# Reading a Helical Binder Against a Ubiquitin-Like Domain

The target was a ubiquitin-like domain-containing protein from Lamiales.

Target sequence: MKLVAELLTGSLFYVEVKEDDTVGDLKREIGDQENLPTDRLIFILDDFYNNRTLMDNNETPLKDYGVRDSSHIYIFFEPADDIDSPTSCPKDSASNEPSSPNAAVT

Starting binder, our first parent: NNERNERIRDIIEIIIDYIVKNEENAEEYKELARKIVEENPGKTLRELLREVLSEILKATKDPKLRKRLEELLAYLESN

Co-folded model of the target and the binder:
């Protein structure tokens, strides 16, 4: 299915995903296509009935949020808030990285 | 028209709520955002968000929130 994505700047682009893809899969696809930081992308679904939904659960399938072919997605970035919580912040997995982030293989 | 204004308002409210969710003054910032959107009909999402972020930046002394707002403002300015 093909989605319409809109950046906060007003830029529009298409992104193609599988029907069973998750929010996390969409983040990876957009990050790769637009060269954006995947882990900082936040999506807002704008559905046809004037409902806007924050899609903040990466494990949830897109269809469970109501995403369909030609759905409109607004994209913004999670601002860095690591000043008080450096990379050793325990809750965001940064301190629990056992090895290089590239160890997962590309 | 009216649907476009409601769409932009809803999106800005979601973004601001997400950004300030851990702040003590979160409700104050969200109310400021609503007022700015309501007072500036016909502006784009980009223009309104810039104004909202700028006004919150002026209102806060929290260096963490200031950094987050500055980063988003820089993104909006670069594009």
């Amino acid at each position: 299915m093909k989605l319409v994505a809109e950046l906060l700047t007003g830029s529009l682009f298409y992104v193609e995903v599988k029907e069973d893809d998750t929010v996390g899969d969409l983040k990876r696809e957009i990050g790769d296509q637009e060269n954006l930081p995947t882990d900082r992308l936040i999506f807002i679904l704008d559905d046809f009935y004037n409902n806007r939904t924050l899609m903040d659960n990466n494990e949830t399938p897109l269809k469970d949020y109501g995403v369909r072919d030609s759905s409109h997605i607004y994209i913004f970035f999670e601002p860095a808030d690591d000043i008080d919580s450096p990379t050793s912040c325990p809750k965001d997995s940064a301190s629990n990285e056992p090895s290089s982030p590239n160890a997962a293989v590309t | 028209n009216n649907e476009r204004n409601e769409r932009i308002r809803d999106i800005i409210e979601i973004i601001i709520d997400y950004i300030v969710k851990n702040e003590e003054n979160a409700e104050e910032y969200k109310e400021l955002a609503r007022k700015i959107v309501e007072e500036n009909p016909g502006k784009t999402l980009r223009e309104l968000l810039r104004e909202v972020l700028s006004e919150i930046l002026k209102a806060t002394k929290d260096p963490k929130l200031r950094k987050r707002l500055e980063e988003l403002l820089a993104y909006l300015e670069s594009n």

Every structure and every effect here was computed by a structure prediction model, and none of it has been confirmed at the bench.

## Helix 1 start and helix 4 start

The first mutant carried E3K, near the start of the binder's helix 1, and its predicted binding to the target paralleled the parent's. E3 had no steady contact with the target, and K3 only grazed target R52. Both are positively charged, so little attraction was to be expected there. The parent stayed as it was.

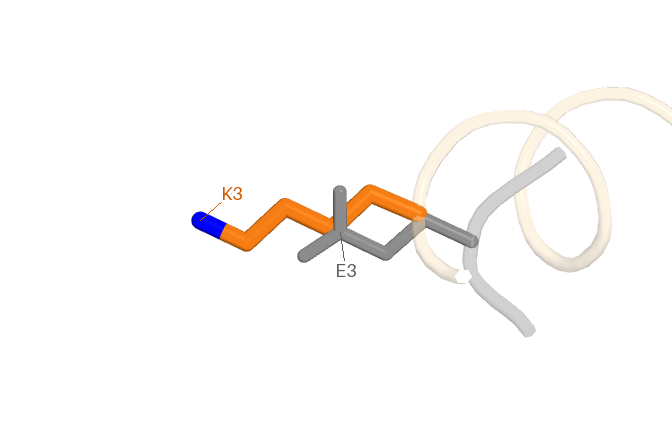
E3K in close-up, with the old side chain in gray and the new one in orange; no target residue, which would be blue, is close enough to be drawn. The close-ups each come from a single predicted structure, whose polar contacts are dashed; a bond that most other predictions lack is treated as absent in the text.

Next came K67R, on the binder's helix 4. I'd call K67R neutral for binding the target, as far as the prediction goes. K67 made no steady contact, while R67 formed a salt bridge with target D84. Both side chains are positive, and the extra pairing brought no visible gain. The parent was kept.

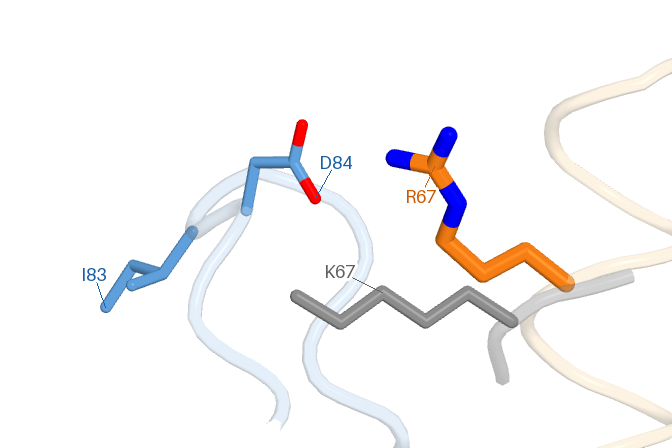
K67R in close-up, with target residues I83 and D84.

## The middle of helix 1

The third mutant combined I15T and Y18I, both on helix 1. Set against the parent, the I15T and Y18I variant was a weaker predicted binder of the target. I15 had packed on target L8, I44 and F76; T15 kept only F76. Y18 had packed on I42, L54 and F76 and hydrogen-bonded to E78; I18 kept the packing on those three but lost E78. The likely cause is lost greasy surface at 15, a lost polar partner at 18, or both, since the two were never separated. The parent stood.

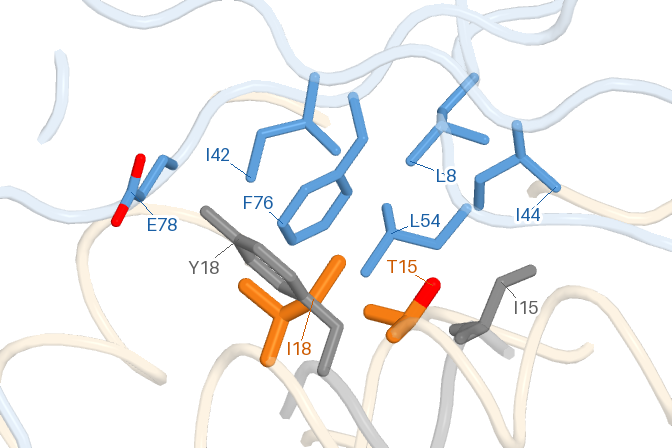
I15T and Y18I in close-up, with target residues L8, I42, I44, L54, F76 and E78.

Then I19W on helix 1 was paired with L49I on helix 3. The I19W and L49I variant's binding was predicted to run level with the parent's. I19 had no steady contact, whereas W19 packed on target L8, F76 and P79, and its side chain hydrogen-bonded to the backbone of F77. I49 still packed on L8, as L49 had. The contacts don't explain why so much new surface bought nothing. The parent was retained.

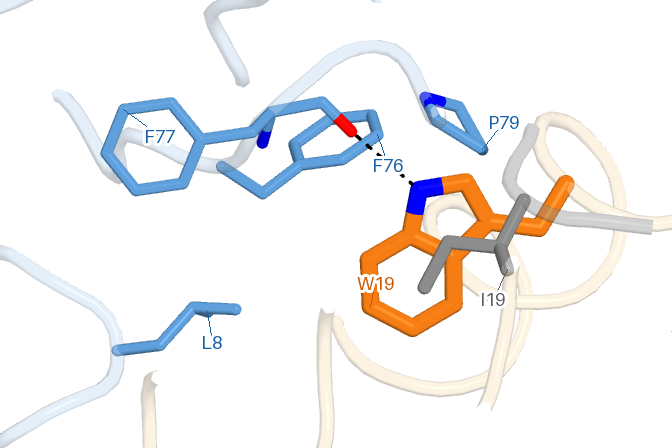
I19W in close-up, with target residues L8, F76, F77 and P79.

## Position 71 and the I44 patch

With E71V we moved to helix 4. I'd call E71V neutral for binding the target, by prediction. E71 had packed on target P79 while its side chain hydrogen-bonded to the backbone of A80. V71 kept the packing but, having no polar group, could not keep the hydrogen bond. Shedding a negative charge close to the target's acidic E78 and D81 may have offset that loss. The parent did not change.

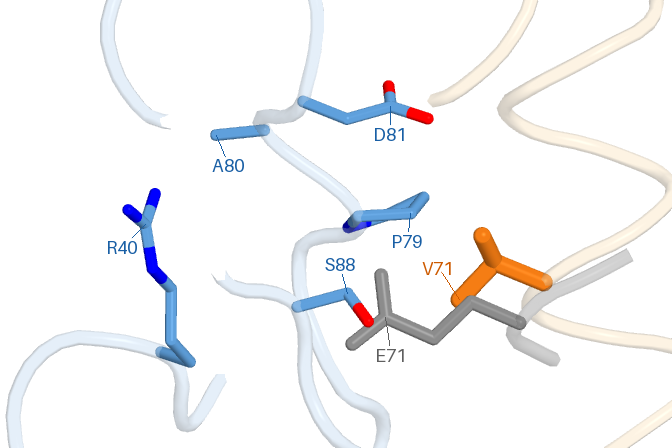
E71V in close-up, with target residues R40, P79, A80, D81 and S88.

The next mutant joined I14T on helix 1 to L45F on helix 3. Set against the parent, the I14T and L45F variant was modelled as a weaker binder of the target. T14 still touched I44, R52 and L54, and added a hydrogen bond to R52. F45 kept L45's packing on Y74 and reached L8. On paper that was a gain in contacts, so a fair guess is that the smaller, more polar threonine filled the greasy patch less well, though the pair can't be split. The parent held its place.

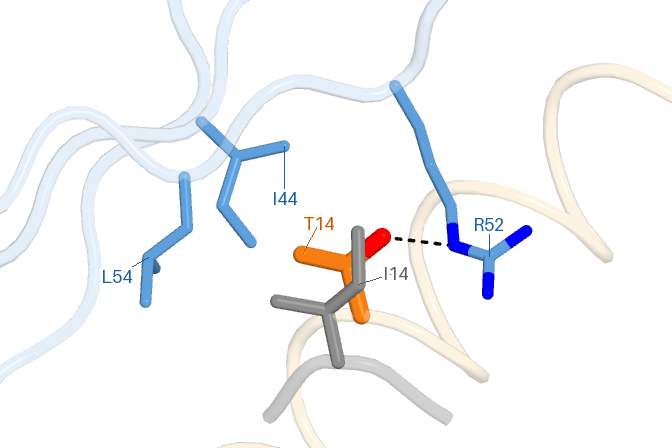
I14T in close-up, with target residues I44, R52 and L54.

We then returned to position 71 with E71Q. The E71Q variant's predicted binding outperformed the parent's. Q71 kept the side-chain hydrogen bond to the backbone of A80 and packed on A80 where E71 had packed on P79. Glutamine is about the size of glutamate but uncharged, so it probably eased repulsion from the target's acidic stretch without giving up the hydrogen bond, which valine had lost. This mutant became the new parent.

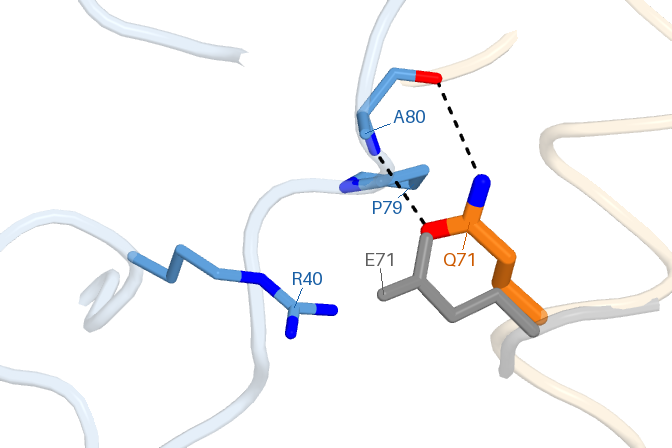
E71Q in close-up, with target residues R40, P79 and A80.

## From Y74 across to L8

On helix 1, I11Y was tried in the new parent. I'd call I11Y a loser for binding the target, and by a large margin in the prediction. I11 had packed on target Y74 alone. Y11 packed on I44, D46, R52 and Y74 and hydrogen-bonded to D46. More contacts came with a much poorer result; perhaps the bulkier ring was hard to fit, but the contacts themselves don't show it. The parent remained.

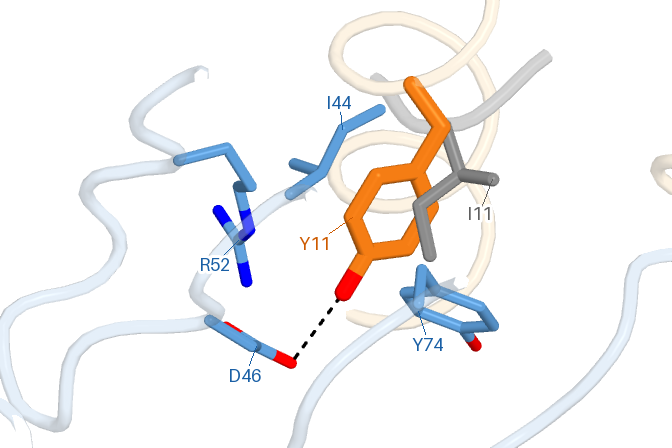
I11Y in close-up, with target residues I44, D46, R52 and Y74.

K67R was repeated now that Q71 was in place. Set against the parent, the K67R variant was an equivalent predicted binder of the target. This time R67 packed on target I83 instead of pairing with D84, and I19 picked up packing on P79. The swap kept the positive charge, and the arginine's shifting partners suggest a loosely held side chain. The parent was unchanged.

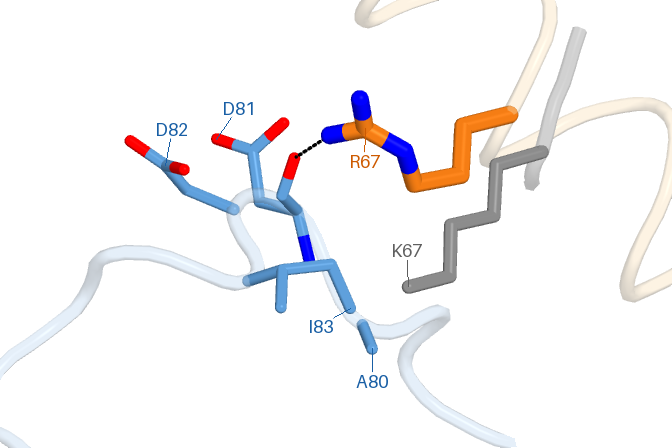
K67R in close-up, with target residues A80, D81, D82 and I83.

L76M followed, near the end of helix 4. The L76M variant's binding was predicted to underperform the parent's. L76 had packed on target L8; M76 only brushed L8 and T9. R7 also lost its packing on Y74, while R46 gained a side-chain hydrogen bond to the backbone of T9. The weakened greasy contact with L8 is the likeliest reason. The parent was kept.

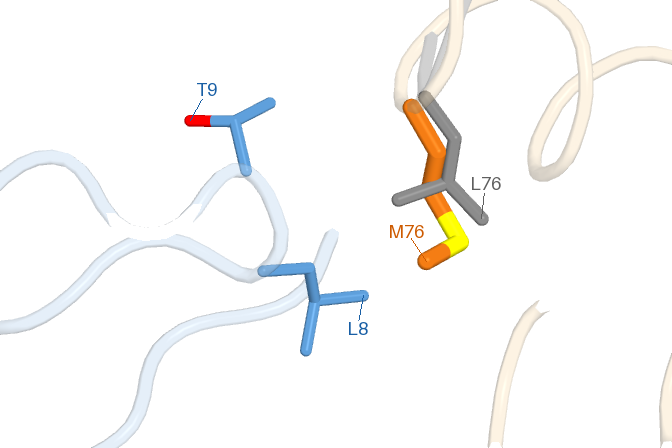
L76M in close-up, with target residues L8 and T9.

## Around P79 and the F77 strand

The next mutant brought I19L on helix 1 together with L72M on helix 4. I'd call the I19L and L72M pair a winner for binding the target, again by prediction. L19 packed on P79, where I19 had made no steady contact, and M72 kept L72's packing on P79. Elsewhere, E6 gained a hydrogen bond to N50 and R68 lost a salt bridge with D81. Extra greasy contact at P79 may have helped, but nothing separates the two replacements. Together they gave us the new parent.

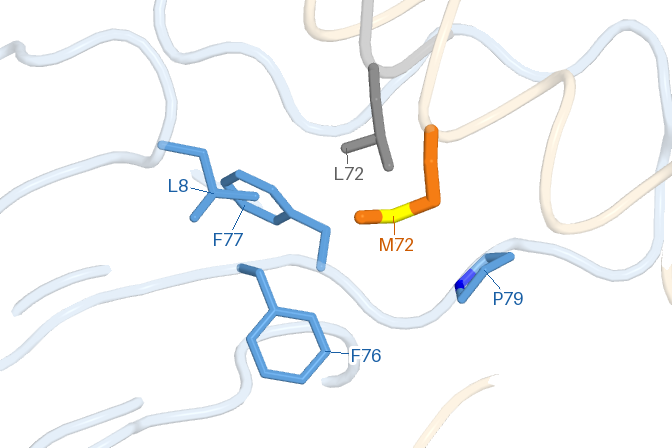
L72M in close-up, with target residues L8, F76, F77 and P79.

Y75E put a charge near the end of helix 4. Set against the parent, the Y75E variant was a weaker predicted binder of the target. Y75 had packed on T9, F77 and P90; E75 formed a salt bridge with R40 but kept only F77. One charge pair apparently did not repay the loss of a large aromatic surface. The parent stayed.

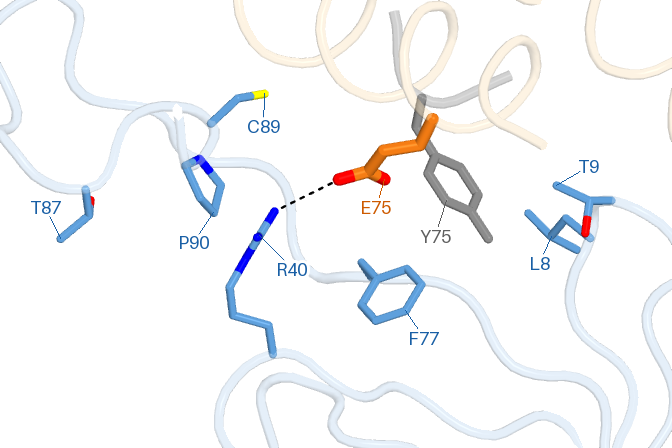
Y75E in close-up, with target residues L8, T9, R40, F77, T87, C89 and P90.

Y75E came back alongside E3P. The E3P and Y75E variant's binding was predicted to fall short of the parent's. E75 again paired with R40 but lost all of the tyrosine's packing, and R7 lost its hydrogen bond to Y74. P3 touched nothing steadily, as E3 had. Since Y75E alone was already weaker, the aromatic loss probably accounts for much of this. The parent carried on.

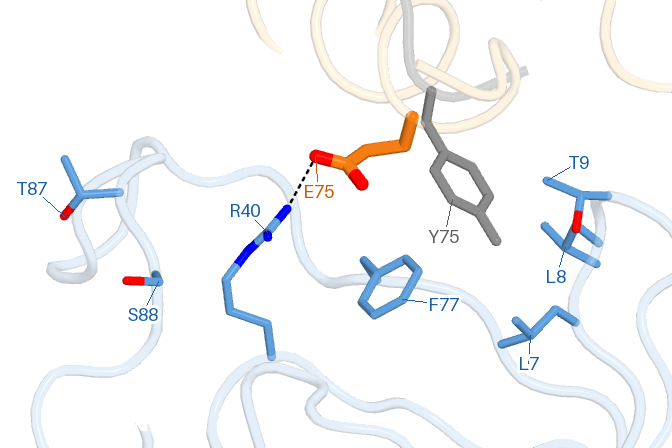
Y75E, from the mutant with E3P, in close-up, with target residues L7, L8, T9, R40, F77, T87 and S88.

## Both faces again: positions 11, 75, 50 and 7

Back at position 11, the replacement was I11V. I'd call I11V a loser for binding the target, on the model's reckoning. V11 packed on I44 as well as Y74, and R7 gained a salt bridge with D46, while E6 lost its hydrogen bond to N50. The contact list doesn't account for the drop; valine's smaller greasy surface may. The parent was not replaced.

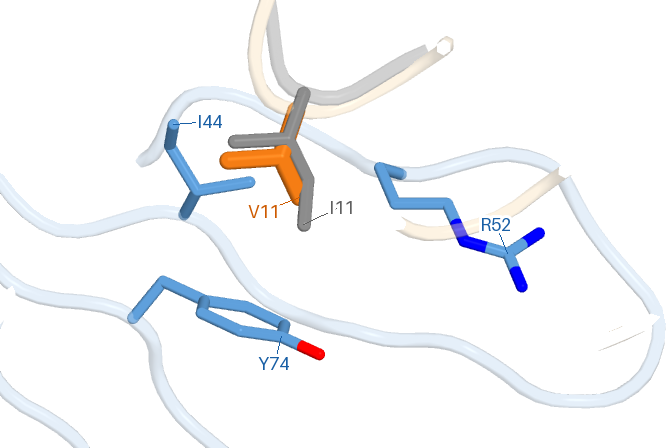
I11V in close-up, with target residues I44, R52 and Y74.

R34M, on helix 2, was then combined with Y75E. Set against the parent, the R34M and Y75E variant was a weaker binder of the target in the prediction. Neither R34 nor M34 had a steady target contact. E75 paired with R40 and held F77 but gave up T9 and P90, so lost aromatic packing is again the simplest reading. The parent survived.

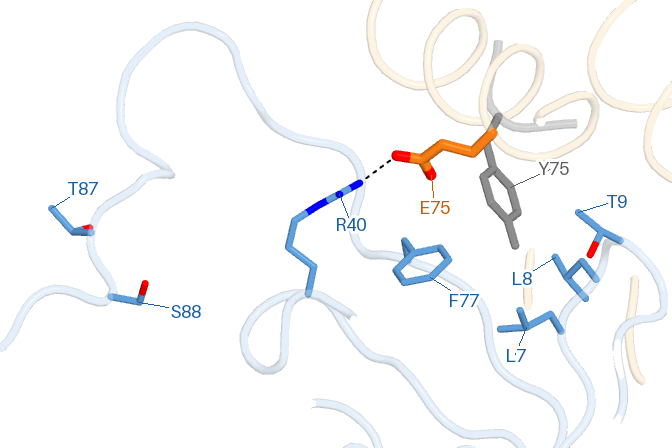
Y75E, from the mutant with R34M, in close-up, with target residues L7, L8, T9, R40, F77, T87 and S88.

R50I, on helix 3, came next. The R50I variant's predicted binding matched the parent's. Neither side chain made a steady target contact, which fits the flat result. R68 gained a salt bridge with D81 and E6 lost its hydrogen bond to N50, with no net effect. The parent stayed put.

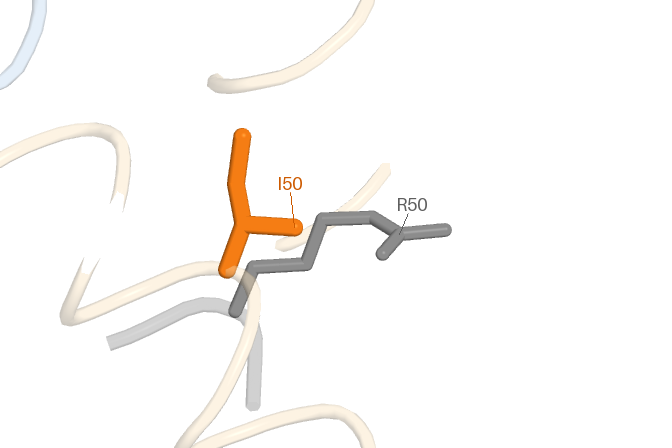
R50I in close-up, with no target residue close enough to be drawn.

Then R7T, on helix 1. I'd call R7T neutral for binding the target, according to the model. R7 had packed on D46, R52 and Y74 and hydrogen-bonded to Y74. T7 kept R52 and Y74 and hydrogen-bonded to R52, while I11 picked up I44 and R52. Those neighboring contacts may have made up for the shorter side chain. The parent was left alone.

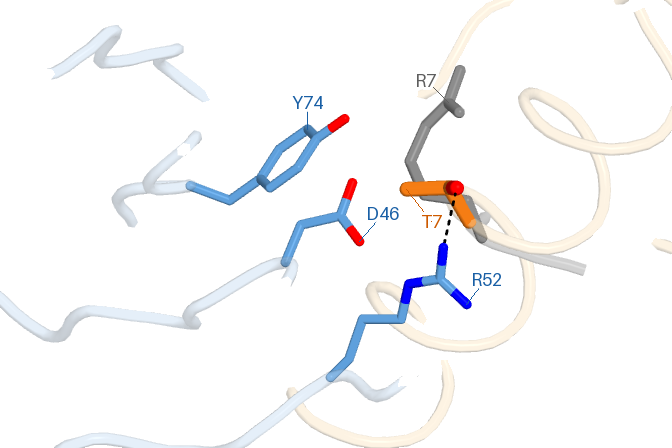
R7T in close-up, with target residues D46, R52 and Y74.

N22D, in a loop, was joined to Y75E. Set against the parent, the N22D and Y75E variant was a weaker predicted binder of the target. Position 22 had no steady contact before or after. E75 repeated its trade, gaining R40 and losing T9 and P90, and the missing aromatic surface remains the likely reason. The parent stood.

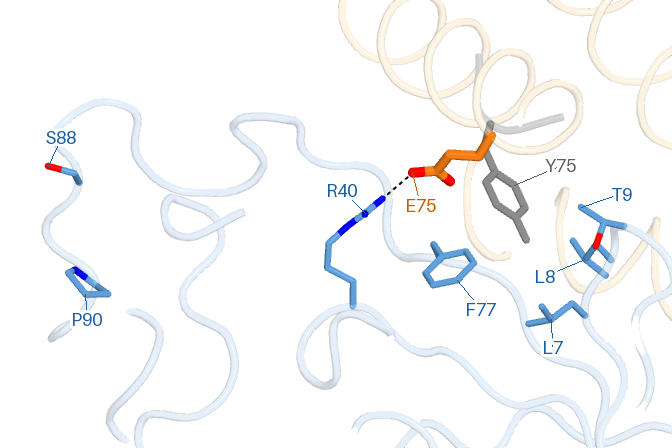
Y75E, from the mutant with N22D, in close-up, with target residues L7, L8, T9, R40, F77, S88 and P90.

## The whole interface

That left the parent carrying I19L, E71Q and L72M as the best design overall, predicted to bind far better than the starting one.

Final binder: NNERNERIRDIIEIIIDYLVKNEENAEEYKELARKIVEENPGKTLRELLREVLSEILKATKDPKLRKRLEQMLAYLESN

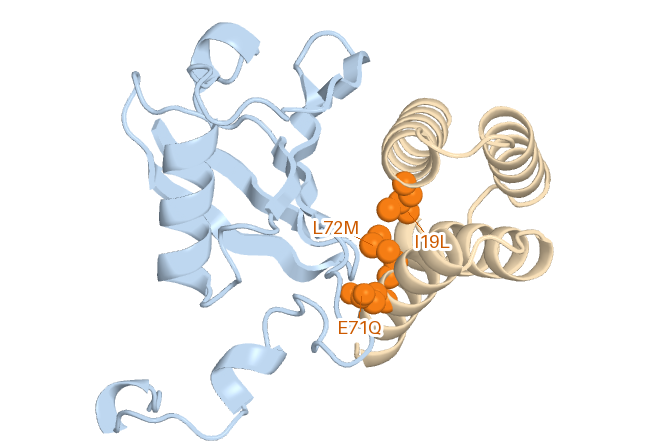
The whole final complex, with the target in pale blue, the binder in pale orange and the side chains that differ from the start as orange spheres.

## What this target wants from a binder

The predictions favor a greasy helix 1 face against the target's I44, L54, F76 and Y74. Position 11 wanted isoleucine: both a larger and a smaller side chain scored worse. Positions 14, 15 and 18 appear to want the isoleucines and the tyrosine they began with, though each was tested only in a pair.

On helix 4, position 75 wanted its aromatic tyrosine over T9, F77 and P90, and position 76 wanted leucine against L8. Position 71 did best with an uncharged side chain that could still hydrogen-bond to the backbone of A80. Near P79, leucine at 19 with methionine at 72 was favored, as a pair only.

Avoid trading greasy or aromatic surface for a lone charge pair, as at 75, and don't judge a replacement by its number of contacts. Positions 3, 7, 50 and 67 tolerated the single changes tried, so they look like places to adjust other properties. Positions 22 and 34 were changed only alongside Y75E, so their own effects remain open.